Scientist: A tyrosine on a target loop, surrounded by side chains from both antibody chains, marks this site on a TonB C-terminal domain-containing protein from Flavobacterium.

The target sequence is: MQNFLFLAIALFAFQMVSAQESTNVQDETIYYTADLEVRPEFYGGMAIFIKFIGTNYQVPDVKNLNGKVLVTFVVEKDGSLTNFKVRKDLGYGTGDEAIRVLKLSPKWKPGVLNGKNVRCAYSLPINVMGKL

The starting antibody Fv is: VH: QVQLQQSDAELVKPGASVKISCKASGYTFTDFLIHWAKQKPEQGLEWIGYILPDNGKTKYNEKFKGKATLTADKSSSTAYMQLNSLTSEDSAVYFCKRGSGDHWGQGTTLTVSS VL: DIQMTQSPASLSVSVGETVTITCRASENIGKDLAWYQQKQGKSPQLLVYAAEVLQDGVPSRFSGSGSGTQYSLKINSLQSEDFGSYYCQHQTFGSRTFGGGTRLEIK

The two are predicted to dock like this:
Amino acid sequence: MQNFLFLAIALFAFQMVSAQESTNVQDETIYYTADLEVRPEFYGGMAIFIKFIGTNYQVPDVKNLNGKVLVTFVVEKDGSLTNFKVRKDLGYGTGDEAIRVLKLSPKWKPGVLNGKNVRCAYSLPINVMGKL
Amino acid sequence: QVQLQQSDAELVKPGASVKISCKASGYTFTDFLIHWAKQKPEQGLEWIGYILPDNGKTKYNEKFKGKATLTADKSSSTAYMQLNSLTSEDSAVYFCKRGSGDHWGQGTTLTVSS
Amino acid sequence: DIQMTQSPASLSVSVGETVTITCRASENIGKDLAWYQQKQGKSPQLLVYAAEVLQDGVPSRFSGSGSGTQYSLKINSLQSEDFGSYYCQHQTFGSRTFGGGTRLEIK
């Protein structure tokens, strides 16, 4: 009696996972921000996002570190950030730190085209300056 | 496999009109702007304007207002550019492109000759 | 409309050299700038978007930079397949004008 109950629960959970996974795979189009009617933006504006970065970004303890870290990512239809890529790095974990901080971000305002939320590519330069 | 297939080269007389087509495939036609550009032989690119196929909204370079008319047919996934009152100055290769320009049509050569 | 001033108009260089092409916008375009390469008889191809992001498949010897009104495309260690014409285009809302172009020729 108990073995049949566990089997039924396992089959049900498998079906739910398969359906959700199939739905998520079908919408792959990623737009350039230049193509949008409304560009994605941090809620409250990009100045507040710059402050968010500055509050959370841990600069490595490396003398004379000075440069730009460039990260690209996708702003999803729901405003979540995904698909991070480090395009320019200074070494010492500066690119990985940028991704860590971006993963802490609350959801953004998504990009809009034809009155619909769309996925779009976003590029973010971060100026990094170490101590001394 | 995004593709923009433009209509064949045209040879026309001064004063005529021509309609160049740009047929889209491999993506949802109504989801992207279509831009048009002009390139005279051995010269640079000039932006003509764009159309958003979903609602027909257009924007034109001032230089081409009255010369070019952009339209789109959602049912055939085809954008069109009509050029009016043709002169030898309109002889050029004309390109369509999707949005930011990740995909371009092959170009349509227009020759205006008396 | 925003004017784009591209320089130089032409450049004669050898394979292996480093080339820099510049564009100036008549007003701040906020990194809304693309770079295209056009080989003779072909359609333009996107190299760089958002001023500094390489399009997928573009060799790393290409790089874009700039902000505000001044932008550059740099080609390190020029290869024979890099000869052709290069154009910038601002991609702000409204007009989308091109720079005048740069013809890159073998010396």

How do they meet?

Colleague: That tyrosine, target Y32, lies against VH S100, VH D102 and VL Y49, and hydrogen-bonds to VL Q55. Binder residues always carry VH or VL here, and the rest are the target's. Numbering runs sequentially along each chain. All structures and binding effects are computed estimates that experiments would have to confirm.

Scientist: Each round edits the best design so far, the template. What does VH F32L/VL Y49F do?

Colleague: VH F32 rests on T29 and Y31, and framework residue VL Y49 on Y32. The predicted effect is strongly negative, and no reliable pose emerges. Losing the VH ring or the VL hydroxyl could be responsible.

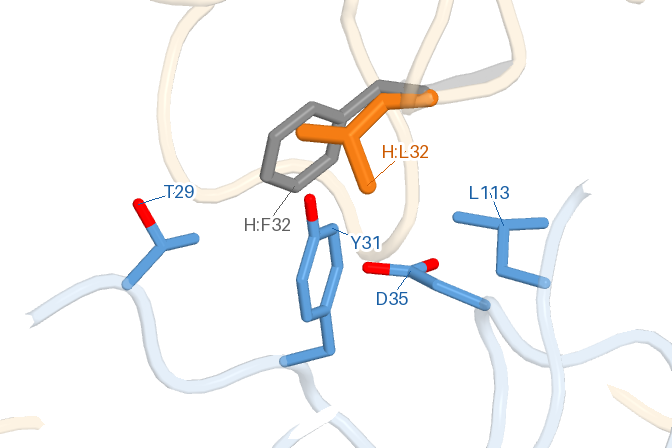
VH F32L overlaid on the earlier pose, with the old side chain gray, the new one orange, and target T29, Y31, D35 and L113 blue. The close-ups each come from a single predicted structure, whose polar contacts are dashed; the text counts only contacts that most of the models share.

Scientist: And VH L52M/VL Y49V?

Colleague: VH L52, in CDR-H2, touches N114, while VL Y49 meets Y32. The pair is computed to be highly unfavorable, leaving the pose uncertain. Both rounds that replace VL Y49 fare badly, which suggests the tyrosine matters, though neither isolates it.

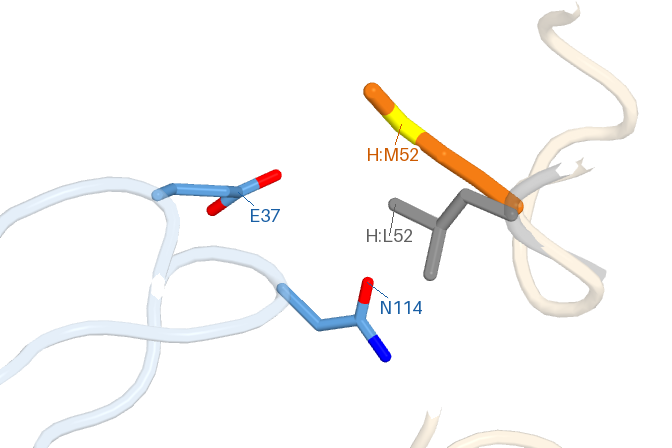
VH L52M overlaid on the earlier pose, near target E37 and N114.

Scientist: What about VL V53Q?

Colleague: This CDR-L2 valine sits against T72 on a target strand. The predicted effect is large and negative. There is no dependable structure, but a longer, polar side chain may fit poorly where a compact one lies against the strand.

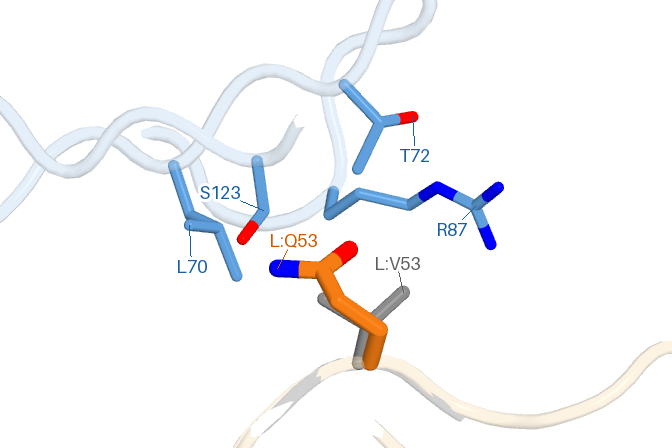
VL V53Q overlaid on the earlier pose, among target L70, T72, R87 and S123.

Scientist: How does VL D56Y fare?

Colleague: The aspartate, also in CDR-L2, just grazes K85 and R87. Tyrosine is computed to be very unfavorable, and the binder cannot be placed with confidence. A negative charge probably suits that basic patch even with little direct contact.

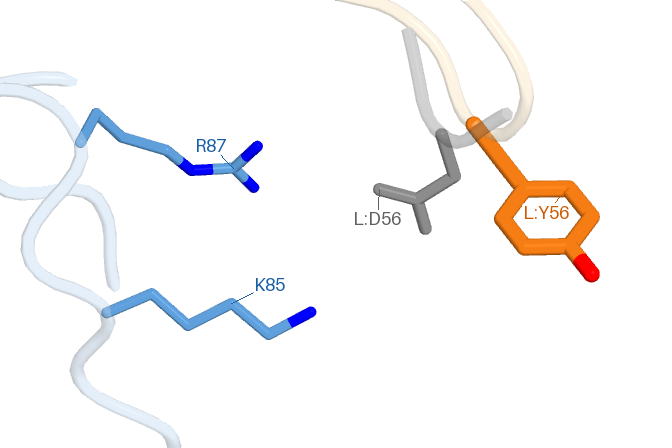
VL D56Y overlaid on the earlier pose, beside target K85 and R87.

Scientist: What happens with VH G99Y/D102E in CDR-H3?

Colleague: VH G99 hardly reaches D35, and VH D102 lies against Y32. Together the edits have a strongly negative predicted effect and yield no trustworthy pose. The rigid ring might not fit, or the longer acid might disturb the packing around Y32.

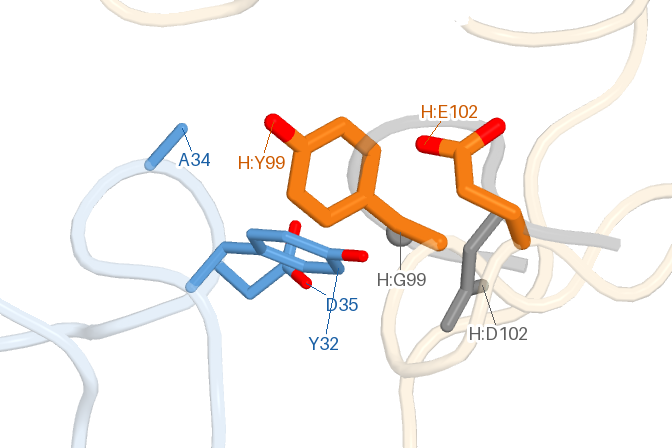
VH G99Y/D102E overlaid on the earlier pose, with target Y32, A34 and D35.

Scientist: And VH L52F/VL Q91K?

Colleague: VH L52 contacts N114. VL Q91, in CDR-L3, touches A34 and makes a backbone hydrogen bond to R39. The predicted effect is positive, so both edits enter the template.

The pose shifts, and VH F52 covers L113 as well as N114. VL K91 keeps A34 but loses the R39 bond. Elsewhere, VL F93 gains a backbone hydrogen bond with A34 and VL R96 a salt bridge with D35, while VH D31 stops packing against Y31. The ring's broader nonpolar surface plausibly helps, but this round cannot divide the credit.

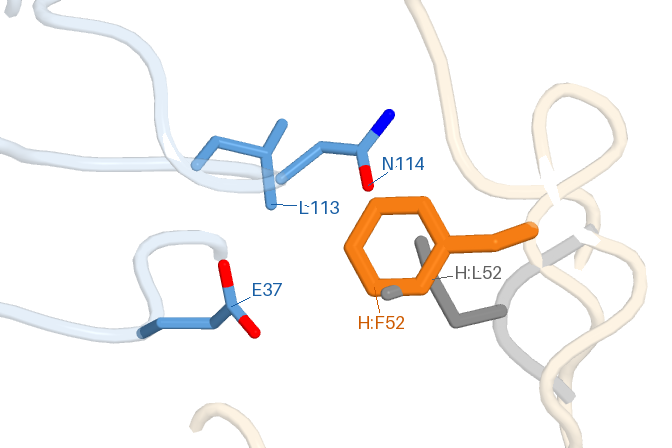
VH L52F with target E37, L113 and N114.

Scientist: What comes of VH D31K/VL T92D?

Colleague: VH D31, in CDR-H1, has a backbone hydrogen bond to Y31, and VL T92, in CDR-L3, skims A34 and R39. The combination is computed to be unfavorable. Yet the backbone bond survives, and new salt bridges join VH K31 to D27 and VL D92 to R39. The contacts don't explain the loss, although exposed ion pairs often fail to repay the cost of shedding water.

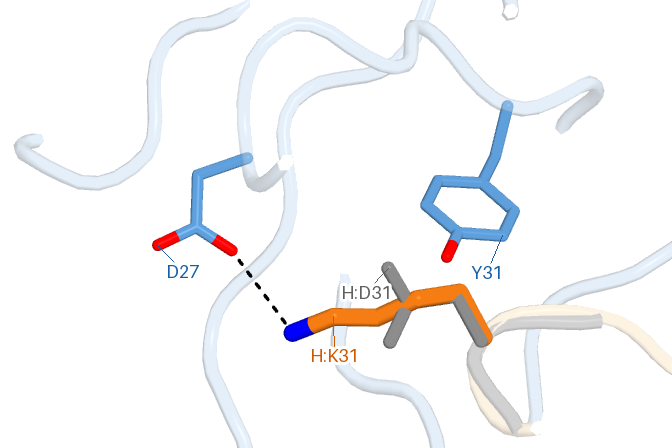
VH D31K near target D27 and Y31, with the old binder overlaid on the new pose.

Scientist: What about VH D54L/S100R?

Colleague: In this template, VH D54 of CDR-H2 hydrogen-bonds to N114, and VH S100 of CDR-H3 leans on Y31. Here the predicted effect is sharply negative, with no credible pose. Leucine's side chain cannot hydrogen-bond, and arginine may crowd the target loop, so either could contribute.

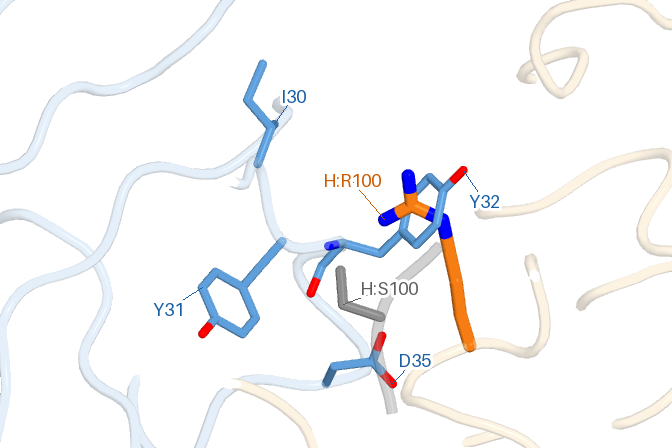
VH S100R overlaid on the earlier pose, with target I30, Y31, Y32 and D35.

Scientist: How does VH F52S compare?

Colleague: The phenylalanine spans L113 and N114. Serine is computed to be highly unfavorable. It scarcely reaches N114, and the pose shifts. VH T30 and VH D31 regain contacts with N114 and Y31 respectively, but VH D54 loses its hydrogen bond, and VL F93 loses its A34 bond and L36 packing. This single edit suggests that the ring also steadies contacts beyond its own.

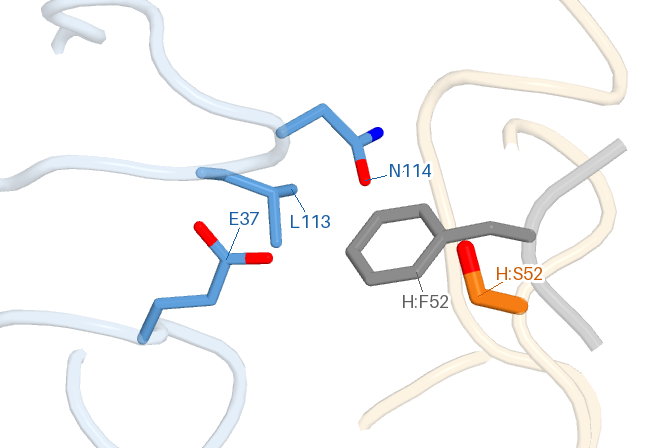
VH F52S with target E37, L113 and N114.

Scientist: And VH D54W?

Colleague: That replaces the aspartate bonded to N114, and the predicted effect is negative. Tryptophan only brushes N114 and K116. A small polar partner seems to suit N114 better than nonpolar bulk, which also fits the round containing VH D54L.

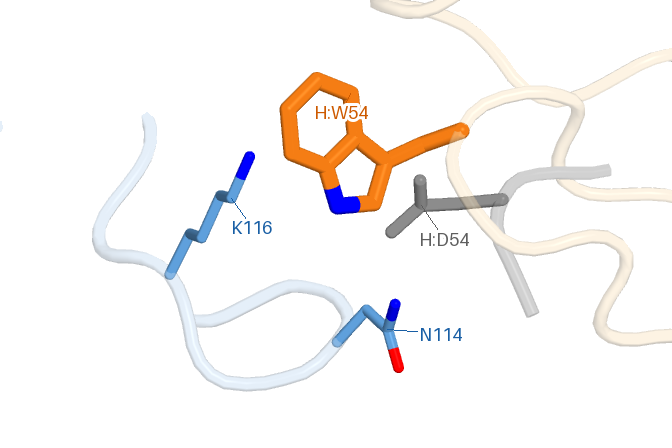
VH D54W beside target N114 and K116.

Scientist: What does VL L54M do?

Colleague: This CDR-L2 leucine hydrogen-bonds to R87 through its backbone. The edit is computed to be about neutral, so the template stays. Methionine keeps the bond, presumably because it depends little on the side chain.

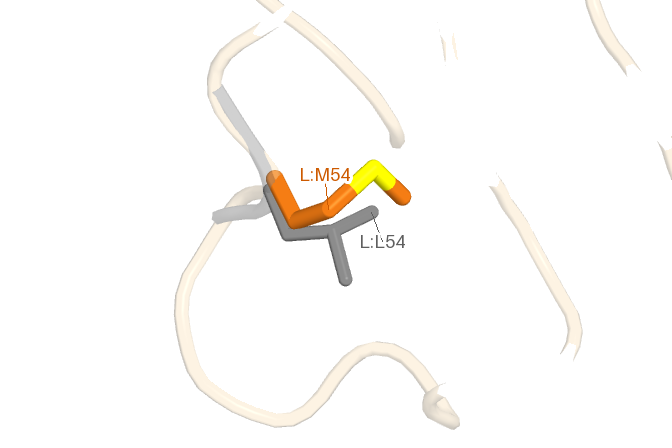
VL L54M, with no target residue close enough to draw.

Scientist: What about VH F29S?

Colleague: VH F29, in CDR-H1, has no steady contact with the target. Serine is computed to be favorable and joins the template. It makes no steady contact either, but the pose shifts. Removing the ring may let the loop settle differently, though the contacts offer no explanation.

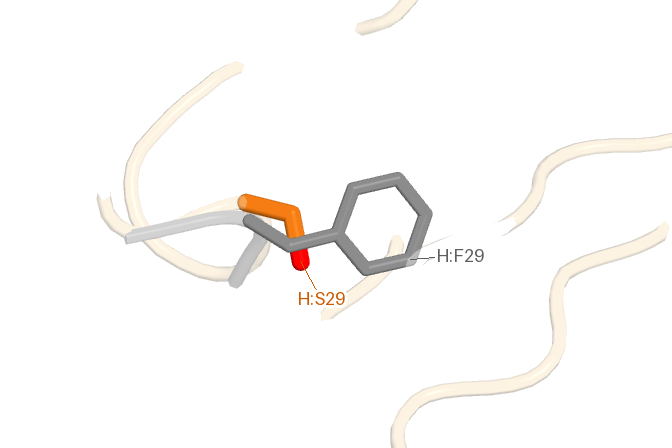
VH F29S with the old binder overlaid on the new pose and no target residue close enough to draw.

Scientist: And VH G99I?

Colleague: The glycine makes only glancing contact with D35. The predicted effect is positive, and the edit is carried forward. Isoleucine nestles against Y31, D35 and L113. As the pose shifts, VL K91 gains packing and a salt bridge with D35, and VL F93 reaches L113. In exchange, VH F32 leaves T29 and Y31, and VH S100 loses its hydrogen bond to D35.

Isoleucine probably fills space that glycine leaves empty. The earlier tyrosine may be too large, but it comes with a second edit and a different template.

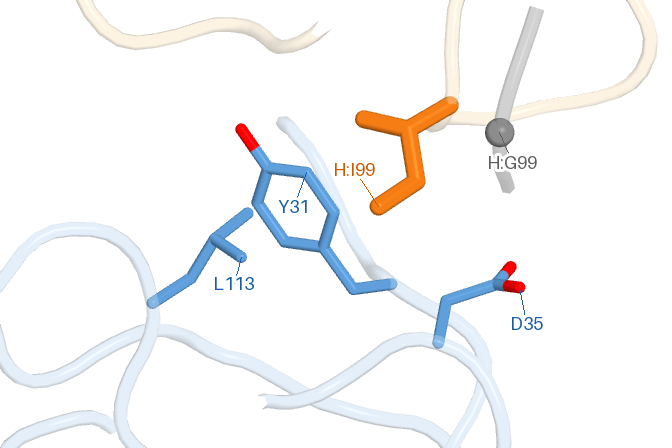
VH G99I with target Y31, D35 and L113.

Scientist: How does VH S100D fare?

Colleague: The serine lies against Y31. Predicted binding is essentially unchanged, and the template keeps serine. Aspartate holds Y31 and adds T29, so the position appears to tolerate another short polar side chain.

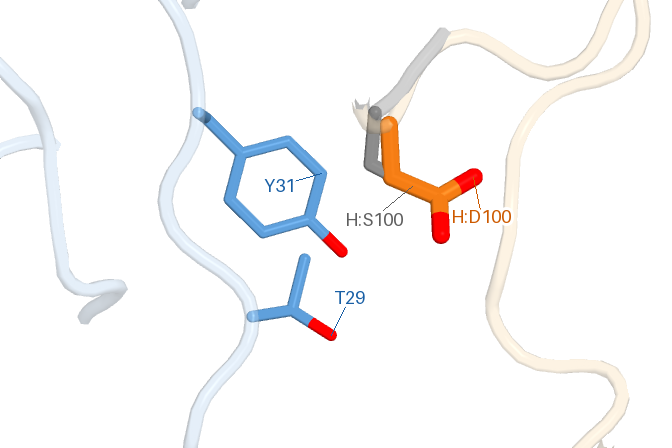
VH S100D beside target T29 and Y31.

Scientist: What happens with VH P53R?

Colleague: This CDR-H2 proline has no lasting target contact. The predicted effect is roughly neutral, and the edit is left behind. Arginine finds no steady partner either, which may be why it matters little, although VH T30 now touches D27.

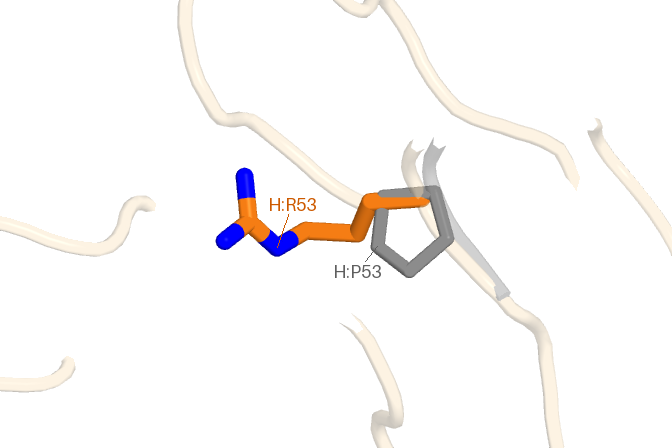
VH P53R with the old binder overlaid on the new pose and no target residue close enough to draw.

Scientist: And VL T92Q?

Colleague: The threonine lightly touches A34 and R39. Glutamine is computed to make little difference, so the template stands. It grazes only A34, while VL D32 gains contact with A34 and VH K57 loses a salt bridge with E37. Those changes may offset each other.

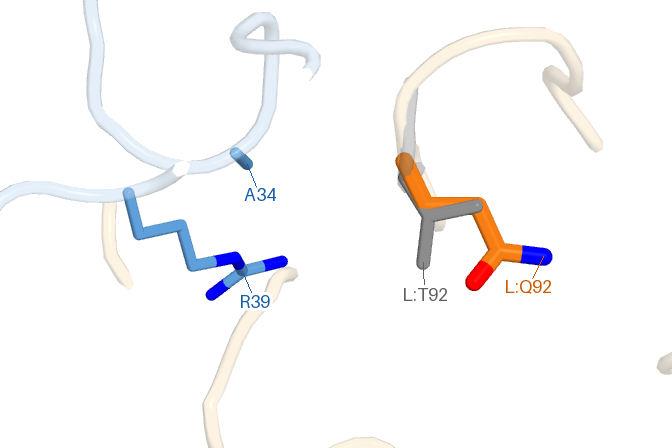
VL T92Q near target A34 and R39.

Scientist: Which design is best overall?

Colleague: The one carrying VH F29S/L52F/G99I and VL Q91K. It is computed to be far more favorable than the start, and its interface is predicted with confidence.

Its sequence is: VH: QVQLQQSDAELVKPGASVKISCKASGYTSTDFLIHWAKQKPEQGLEWIGYIFPDNGKTKYNEKFKGKATLTADKSSSTAYMQLNSLTSEDSAVYFCKRISGDHWGQGTTLTVSS VL: DIQMTQSPASLSVSVGETVTITCRASENIGKDLAWYQQKQGKSPQLLVYAAEVLQDGVPSRFSGSGSGTQYSLKINSLQSEDFGSYYCQHKTFGSRTFGGGTRLEIK

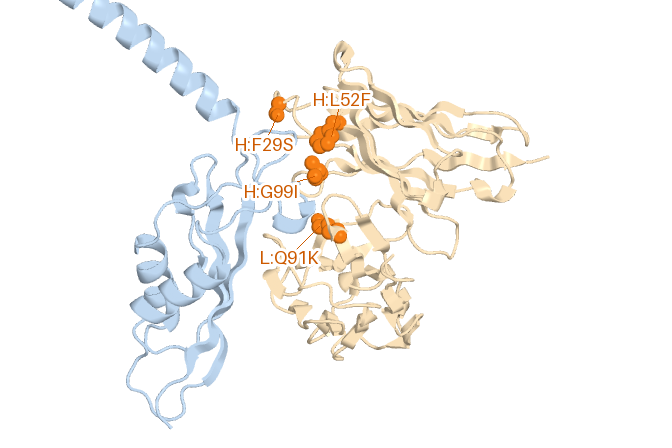
The whole final complex, with the target pale blue, the binder pale orange, and side chains that differ from the start as orange spheres.

Scientist: So what does this target want from a binder?

Colleague: The predictions favor nonpolar cover around L113: an aromatic ring at VH 52, a branched aliphatic side chain at VH 99 that also reaches Y31, and VL F93 lying along the stretch from A34 to E37. Small polar residues, VH D54 and VH N55, hydrogen-bond to N114. Target Y32 sits against VL L46 and VL Y49 and bonds to VL Q55, while compact VL V53 meets T72. Away from the contacts, serine is preferred to phenylalanine at VH 29.

The favored design also pairs charges. VL K91 and VL R96 meet D35, and VH K57 meets E37. Acids face the target's basic residues, with VL D32 at R39, VL E52 at K68, and VL D56 at K85 and R87.

The predictions argue against serine at VH 52, tryptophan at VH 54, glutamine at VL 53 and tyrosine at VL 56. They also caution against replacing VL Y49, though only from paired edits. Extra salt bridges are no guarantee, since a design can gain them and still lose predicted affinity.